The starting design is a nanobody whose loops sit against the strands of a bacterial lipocalin family protein. All structures and binding effects described here are computed, not measured.

Target sequence: MFAVVSFSACSDDDDKDASIVGTWRHTREVGYEIYNGDKHEFDSTCSEANHGLIFNEDGTGKDTFDGGADNFTYTVNGKTLKIKYDGDDGWAEITINELTNSSLVLYEHGEQEETTNYYTRK

Starting binder: QLQLVESGGGLVQAGGSLRLSCTASGSSVRMGWFRQGPGKEREFVAVIPILSDETYYVDSVKGRFTISRDNAKNTLYLQMNSLKSEDTAVYYCAASRGVNPEDFYWGKGTRVTVSS

Here is the predicted structure of the unmutated complex.
Amino acid sequence: MFAVVSFSACSDDDDKDASIVGTWRHTREVGYEIYNGDKHEFDSTCSEANHGLIFNEDGTGKDTFDGGADNFTYTVNGKTLKIKYDGDDGWAEITINELTNSSLVLYEHGEQEETTNYYTRK
Amino acid sequence: QLQLVESGGGLVQAGGSLRLSCTASGSSVRMGWFRQGPGKEREFVAVIPILSDETYYVDSVKGRFTISRDNAKNTLYLQMNSLKSEDTAVYYCAASRGVNPEDFYWGKGTRVTVSS
Repeated sequence: MFAVVSFSACSDDDDKDASIVGTWRHTREVGYEIYNGDKHEFDSTCSEANHGLIFNEDGTGKDTFDGGADNFTYTVNGKTLKIKYDGDDGWAEITINELTNSSLVLYEHGEQEETTNYYTRK
Repeated sequence: QLQLVESGGGLVQAGGSLRLSCTASGSSVRMGWFRQGPGKEREFVAVIPILSDETYYVDSVKGRFTISRDNAKNTLYLQMNSLKSEDTAVYYCAASRGVNPEDFYWGKGTRVTVSS
């Protein structure tokens, strides 16, 4: 009588399993805004170490800046990040363009602006 | 929650100066000034991005108004020089969060009246 050996499938690509949970440093902001019919393009880098995002496992987080932080709650569903800051009436919806163990890229757009924000894991 | 409180408005003679202030209670944000004159729609005045010193102004105020920011105090300023009667308006501080720049948060406004 032979024993049956079970095999687990090989693990998926590690990038598929990257978590948004953790601390992220804001490094770059790229996009455009339209004021009075005129397009204003920007591509700026952040040198401030304290600007970033913290996502906790319990669905809470912080938007960090010099001298403080704003608290929020969040959900992730596929590539959709939703954030609600404490005291706000509604949720912001942001697209996750990239999430790896070291990189987070967040995208949003409206009729008069388009913005991509880049973060690195701290 | 992001809250914005303006101050520094008042009555001033044409050619005079005022300095507006706006203190934010929160996050890394793009900030700017808008204004609404009597019988007019709200219009853009100036903006300063959070990550750079590159400022943008409406043409009618270029060379007369200066936007600046004190990040340590989370405070936005508008220095208004060479004021004209056309600058009479309620001035609003506005900010957007870095993760969702589409939506602006607005202050209550501060009134500026320029007498000729």

Numbering runs sequentially along each chain, not by an antibody scheme. Binder R30 forms salt bridges with target E29 and E33, as does binder R97 with target D70 and D88. Binder V99 lies against target L53, Y85 and I94, while binder F44, V47 and Y56 gather around target Y35. Each mutant is made from, and compared with, the best design so far, called the incumbent.

Could R97→S with N100→L cost the binder some grip, given that R97 meets target D70, Y85 and D88, and N100 touches target A92? Yes, the predicted grip loosens greatly, and the mutant cannot be reliably placed. Lost salt bridges are a plausible cause, though the two mutations cannot be separated.

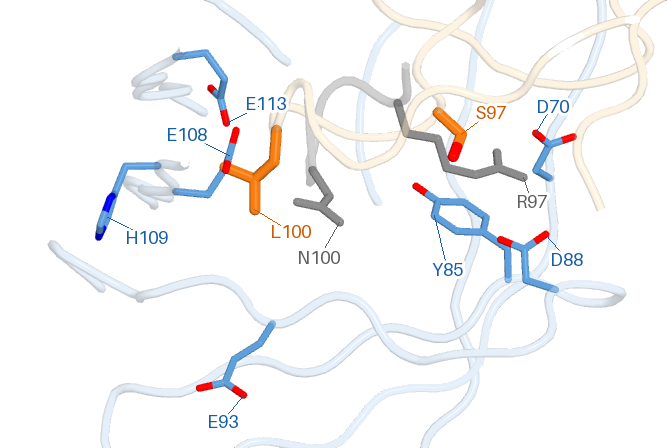
R97→S and N100→L, overlaid on the earlier pose, with old side chains gray, new ones orange and target residues, including D70, Y85 and D88, blue. These views use one predicted model apiece and draw its polar contacts as dashes; the discussion ignores those that don't recur across predictions.

Suppose Y105→H replaces the binder tyrosine that touches and hydrogen-bonds to target D88. What happens to binding? Little change is predicted. Histidine only grazes D88, suggesting that this hydrogen bond contributes little.

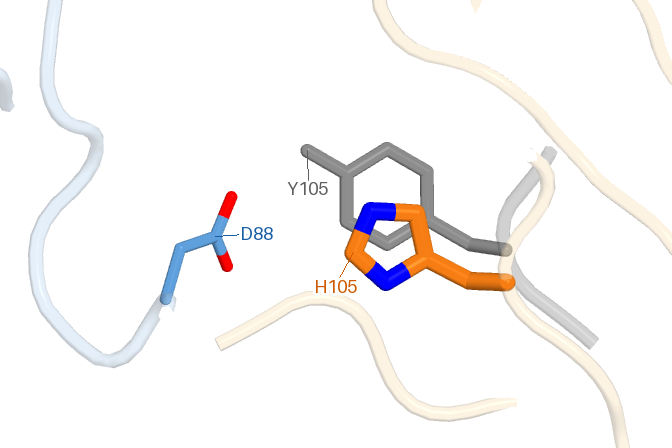
Y105→H beside target D88.

Does V99→L, at the binder's contact with target L53, Y85 and I94, compromise binding? No, it strengthens predicted binding, and this mutant becomes the incumbent. Leucine keeps those neighbours, reaches target I83 and makes a backbone hydrogen bond to Y85. In this setting, the longer side chain may fill the hydrophobic patch better.

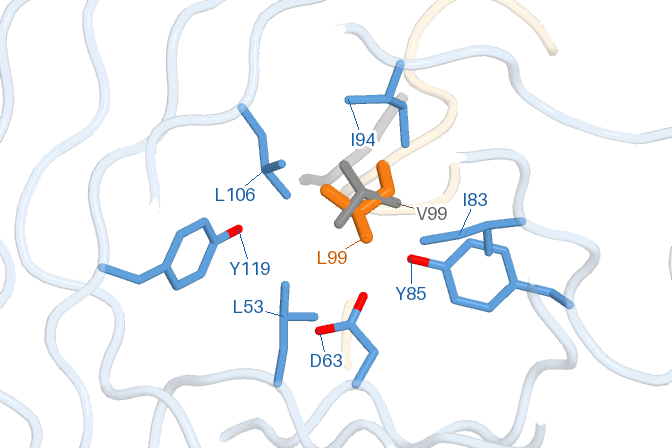
V99→L among target L53, I83, Y85 and I94.

Could G98→L loosen the binder's hold where glycine only brushes target D63 and Y85? No, the modelled hold stays about as before, and the incumbent remains. Leucine rests against target H26, apparently adding little by itself.

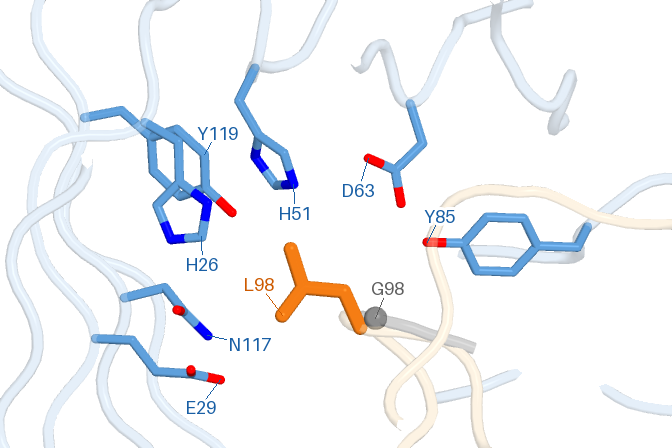
G98→L near target H26, D63 and Y85.

What if N100→K replaces the binder asparagine resting on target A92? Binding is expected to weaken. Lysine retains that contact and adds a salt bridge to target D88, while binder Q1 loses a hydrogen bond to target D89. The new bridge may not repay the cost of accommodating a longer side chain.

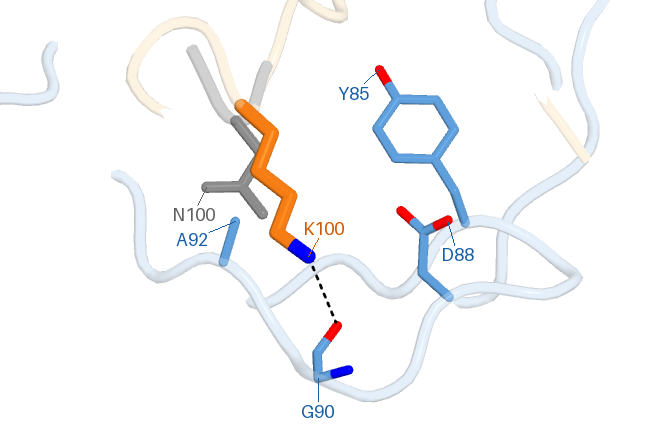
N100→K near target D88 and A92.

Is binding compromised by pairing G98→L with D103→E, where binder G98 skims target D63 and Y85 and binder D103 has no lasting partner? No, predicted binding improves, and both mutations enter the incumbent. Leucine again meets target H26, and glutamate lightly touches target D89 and G90. Since G98→L alone changes little, D103→E seems to make the difference, alone or with leucine, though these faint contacts do not explain how.

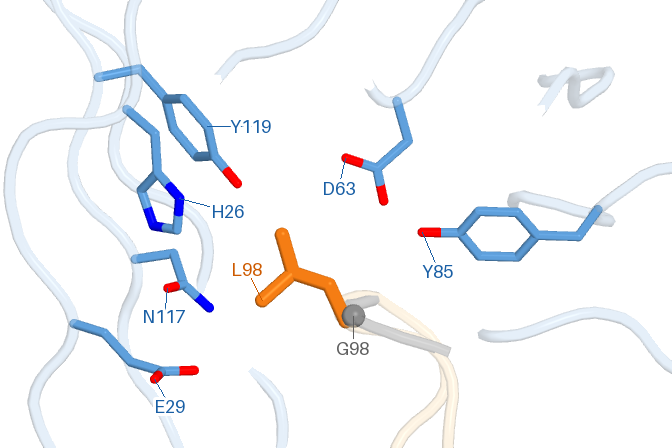
G98→L with target H26, D63 and Y85.

Could N100→G with E103→Y cost grip, when binder N100 contacts target A92 and binder E103 grazes target D89 and G90? Yes, the computed grip loosens sharply. Glycine's backbone hydrogen-bonds to target E108, tyrosine finds no steady partner, and binder S28 loses target D63. Altered loop geometry may be responsible, but neither mutation can be singled out.

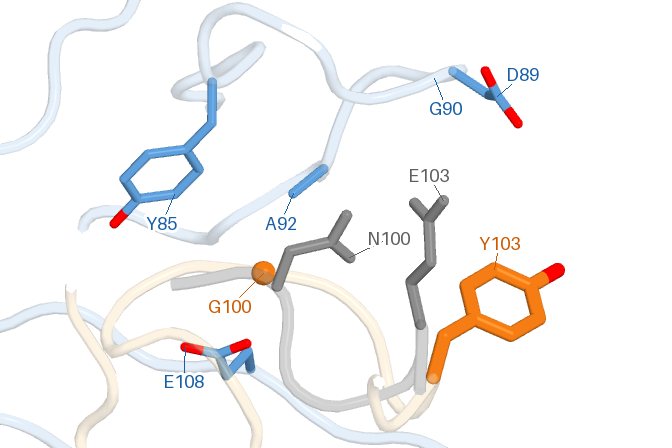
N100→G and E103→Y near target D89, G90, A92 and E108.

Suppose E102→K reverses a binder charge that sits against target G110, bonded to its backbone and near the like-charged target E113. What follows? Probably little change, by prediction. Lysine only skims target E108, H109, G110 and E113, so relief from repulsion may be offset by the lost hydrogen bond.

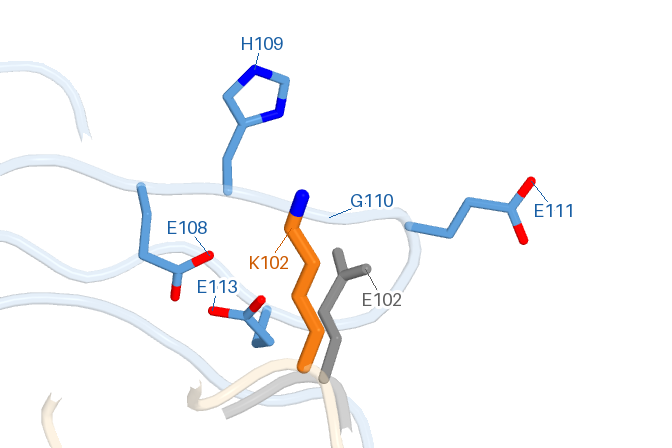
E102→K beside target E108, G110 and E113.

Does N100→Y compromise binding at the binder's contact with target A92? Yes, modelled binding suffers. Tyrosine still touches A92, but hydrogen bonds from binder S28 to target D70 and from binder E102 to target G110 disappear. The ring may unsettle the fit without gaining a partner.

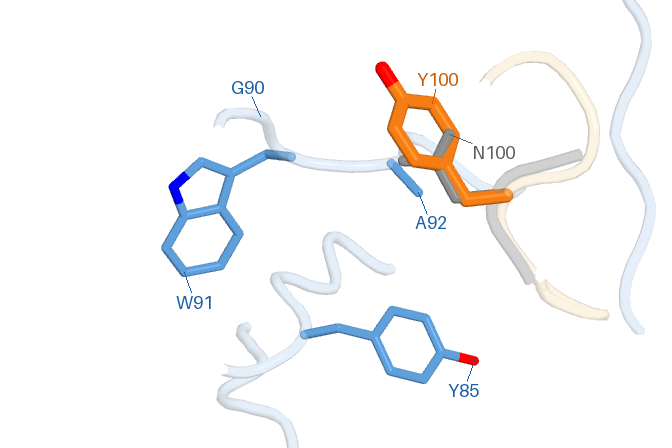
N100→Y near target G90, W91 and A92.

Could G26→Y weaken the grip where the binder's glycine just reaches target D70? Yes, the predicted loss is large. Tyrosine lies along target F65 and G67 through D70, hydrogen-bonding to D70 and the A69 backbone. However, binder S27 loses target G68 and binder S28 loses target D63, suggesting that added bulk displaces the loop.

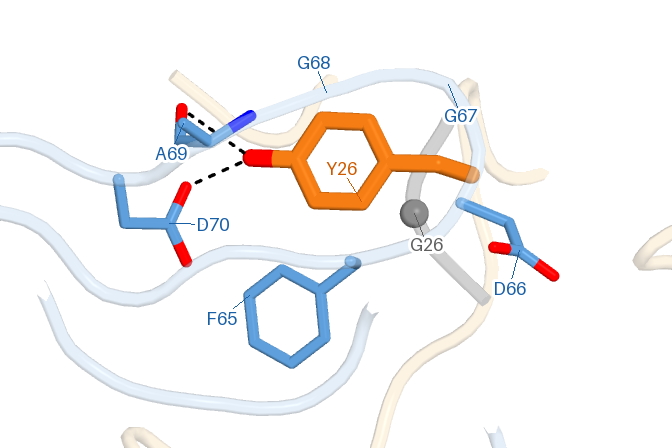
G26→Y near target F65, A69 and D70, with the old binder overlaid on the new pose.

What happens if R30→Y removes the binder's salt bridges to target E29 and E33? Binding is expected to stay much the same. Tyrosine leans on E29 and hydrogen-bonds to it, which may compensate for the missing charge.

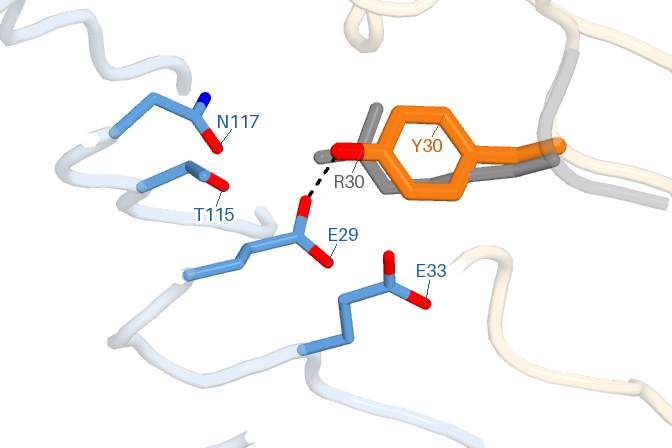
R30→Y beside target E29 and E33.

Does L98→P, replacing the binder leucine against target H26, compromise binding? Yes, computed binding weakens. Proline makes only glancing contact with target D63, Y85 and N117, and binder S28 parts from D63. Because glycine is tolerated here, proline's backbone constraint is a likelier cause than lost bulk.

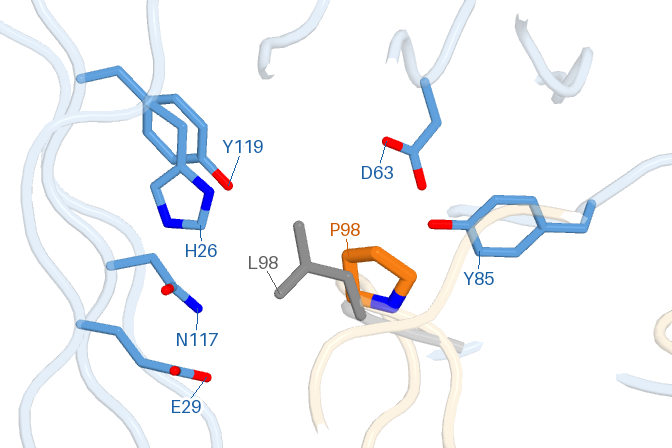
L98→P among target H26, D63, Y85 and N117.

Could V47→I with E103→G cost grip, given that binder V47 touches target Y35 and binder E103 brushes target D89 and G90? Yes, the modelled grip loosens. Isoleucine keeps the Y35 contact, while glycine has no lasting partner. This fits a useful role for E103, although V47→I may share the blame.

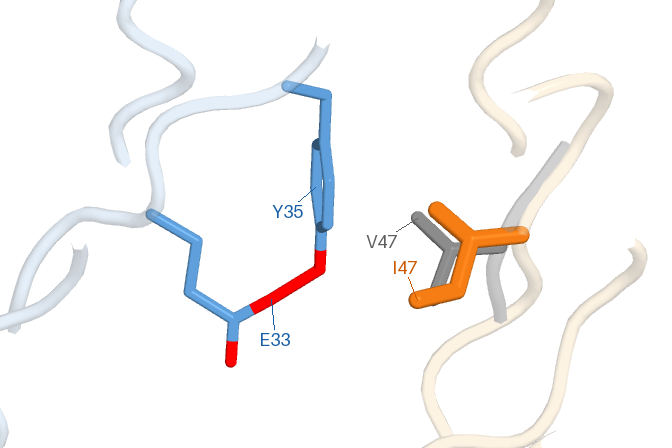
V47→I near target E33 and Y35.

Suppose L98→K and L99→Y replace the binder leucines that meet, respectively, target H26 and target L53, I83, Y85 and I94. How does binding respond? It is predicted to weaken. Lysine keeps H26 and forms a salt bridge with target D63. Tyrosine hydrogen-bonds to target N117 and Y119 but loses I83 and the backbone bond to Y85. Polar groups may suit this region less well, though neither mutation is tested alone.

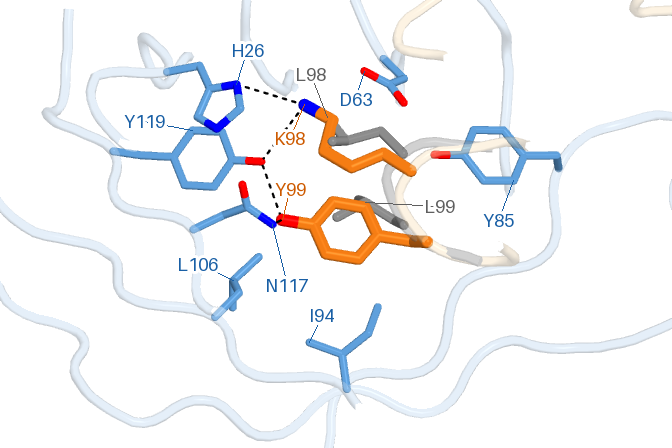
L98→K and L99→Y among target H26, D63, Y85, N117 and Y119.

Does the reversal L99→V compromise the binder's hold on target L53, I83, Y85 and I94? No, predicted binding is essentially intact, and the incumbent keeps leucine. The pose shifts, with valine meeting target I83, A92 and I94. Leucine's earlier advantage therefore seems to depend on the surrounding sequence.

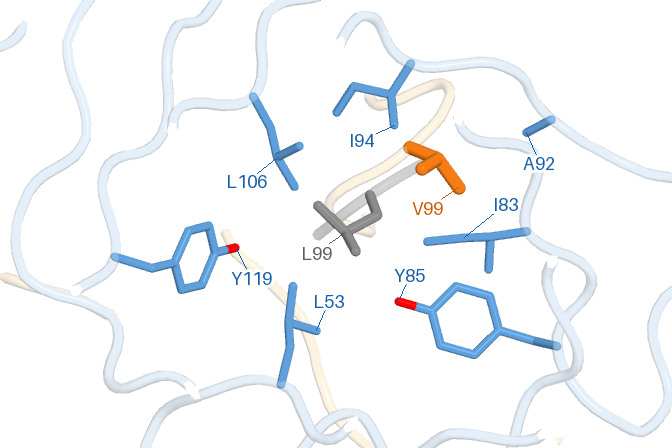
L99→V among target I83, A92 and I94.

Could G26→R cost grip at the binder's light contact with target D70? Yes, the computed grip slackens. Arginine forms a salt bridge with D70 and touches target F65, G67 and G68, but the pose shifts and binder S27 and S28 lose hydrogen bonds. As with tyrosine, a large side chain appears to disturb this loop.

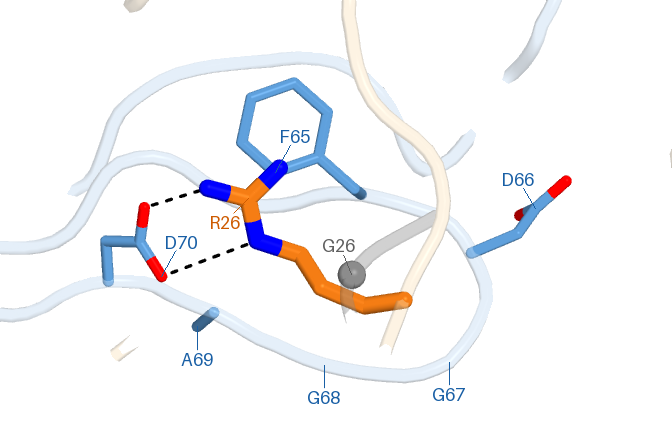
G26→R near target F65, G68 and D70, with the old binder overlaid on the new pose.

What if P49→K replaces a binder proline that has no stable target contact? Binding is predicted to improve greatly, and this mutant becomes the incumbent. The pose shifts, and lysine forms salt bridges with target E29 and E33 while lying against E33 and target F42. It likely succeeds by bringing positive charge to an acidic patch from a previously unused position.

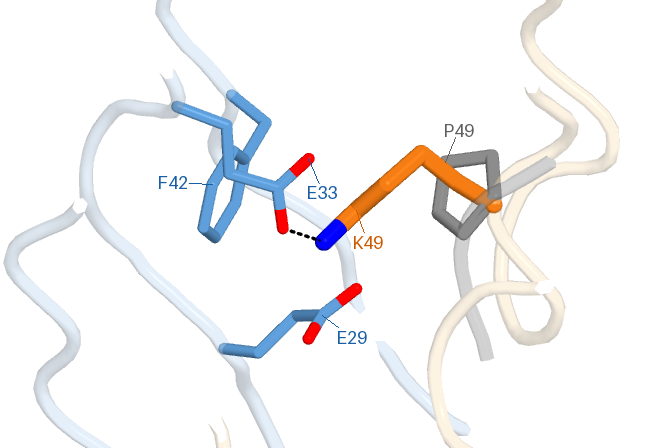
P49→K with target E29, E33 and F42.

The best design overall carries P49→K, G98→L, V99→L and D103→E. It is predicted to bind far better than the start, with a confidently modelled interface.

Final binder: QLQLVESGGGLVQAGGSLRLSCTASGSSVRMGWFRQGPGKEREFVAVIKILSDETYYVDSVKGRFTISRDNAKNTLYLQMNSLKSEDTAVYYCAASRLLNPEEFYWGKGTRVTVSS

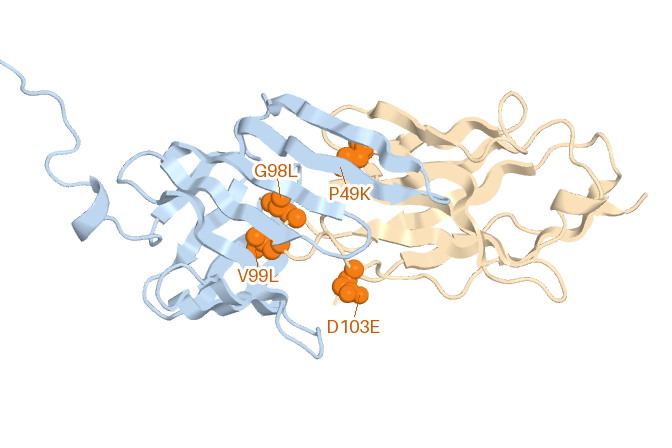
The final complex, with the target pale blue, the binder pale orange and the mutated side chains as orange spheres.

The predictions favor a binder that brings positive charge to this target's acidic patches and an aliphatic side chain to its hydrophobic one. Lysine at binder position 49, facing target E29 and E33, gives the clearest gain, and binder R97, paired with target D70, appears worth keeping. Binder position 99 suits leucine, or sometimes valine, against target I83 and I94. Binder L98 and E103 are favored as a pair, while binder F44 and V47 maintain the contact with target Y35. Binder positions 30, 102 and 105 each tolerate the one replacement tried.

The predictions disfavor large side chains at binder position 26, proline at 98, lysine and tyrosine together at 98 and 99, and the tested replacements of N100. Added contacts, even salt bridges, can accompany weaker predicted binding, so each is best weighed against what the neighbouring loops give up.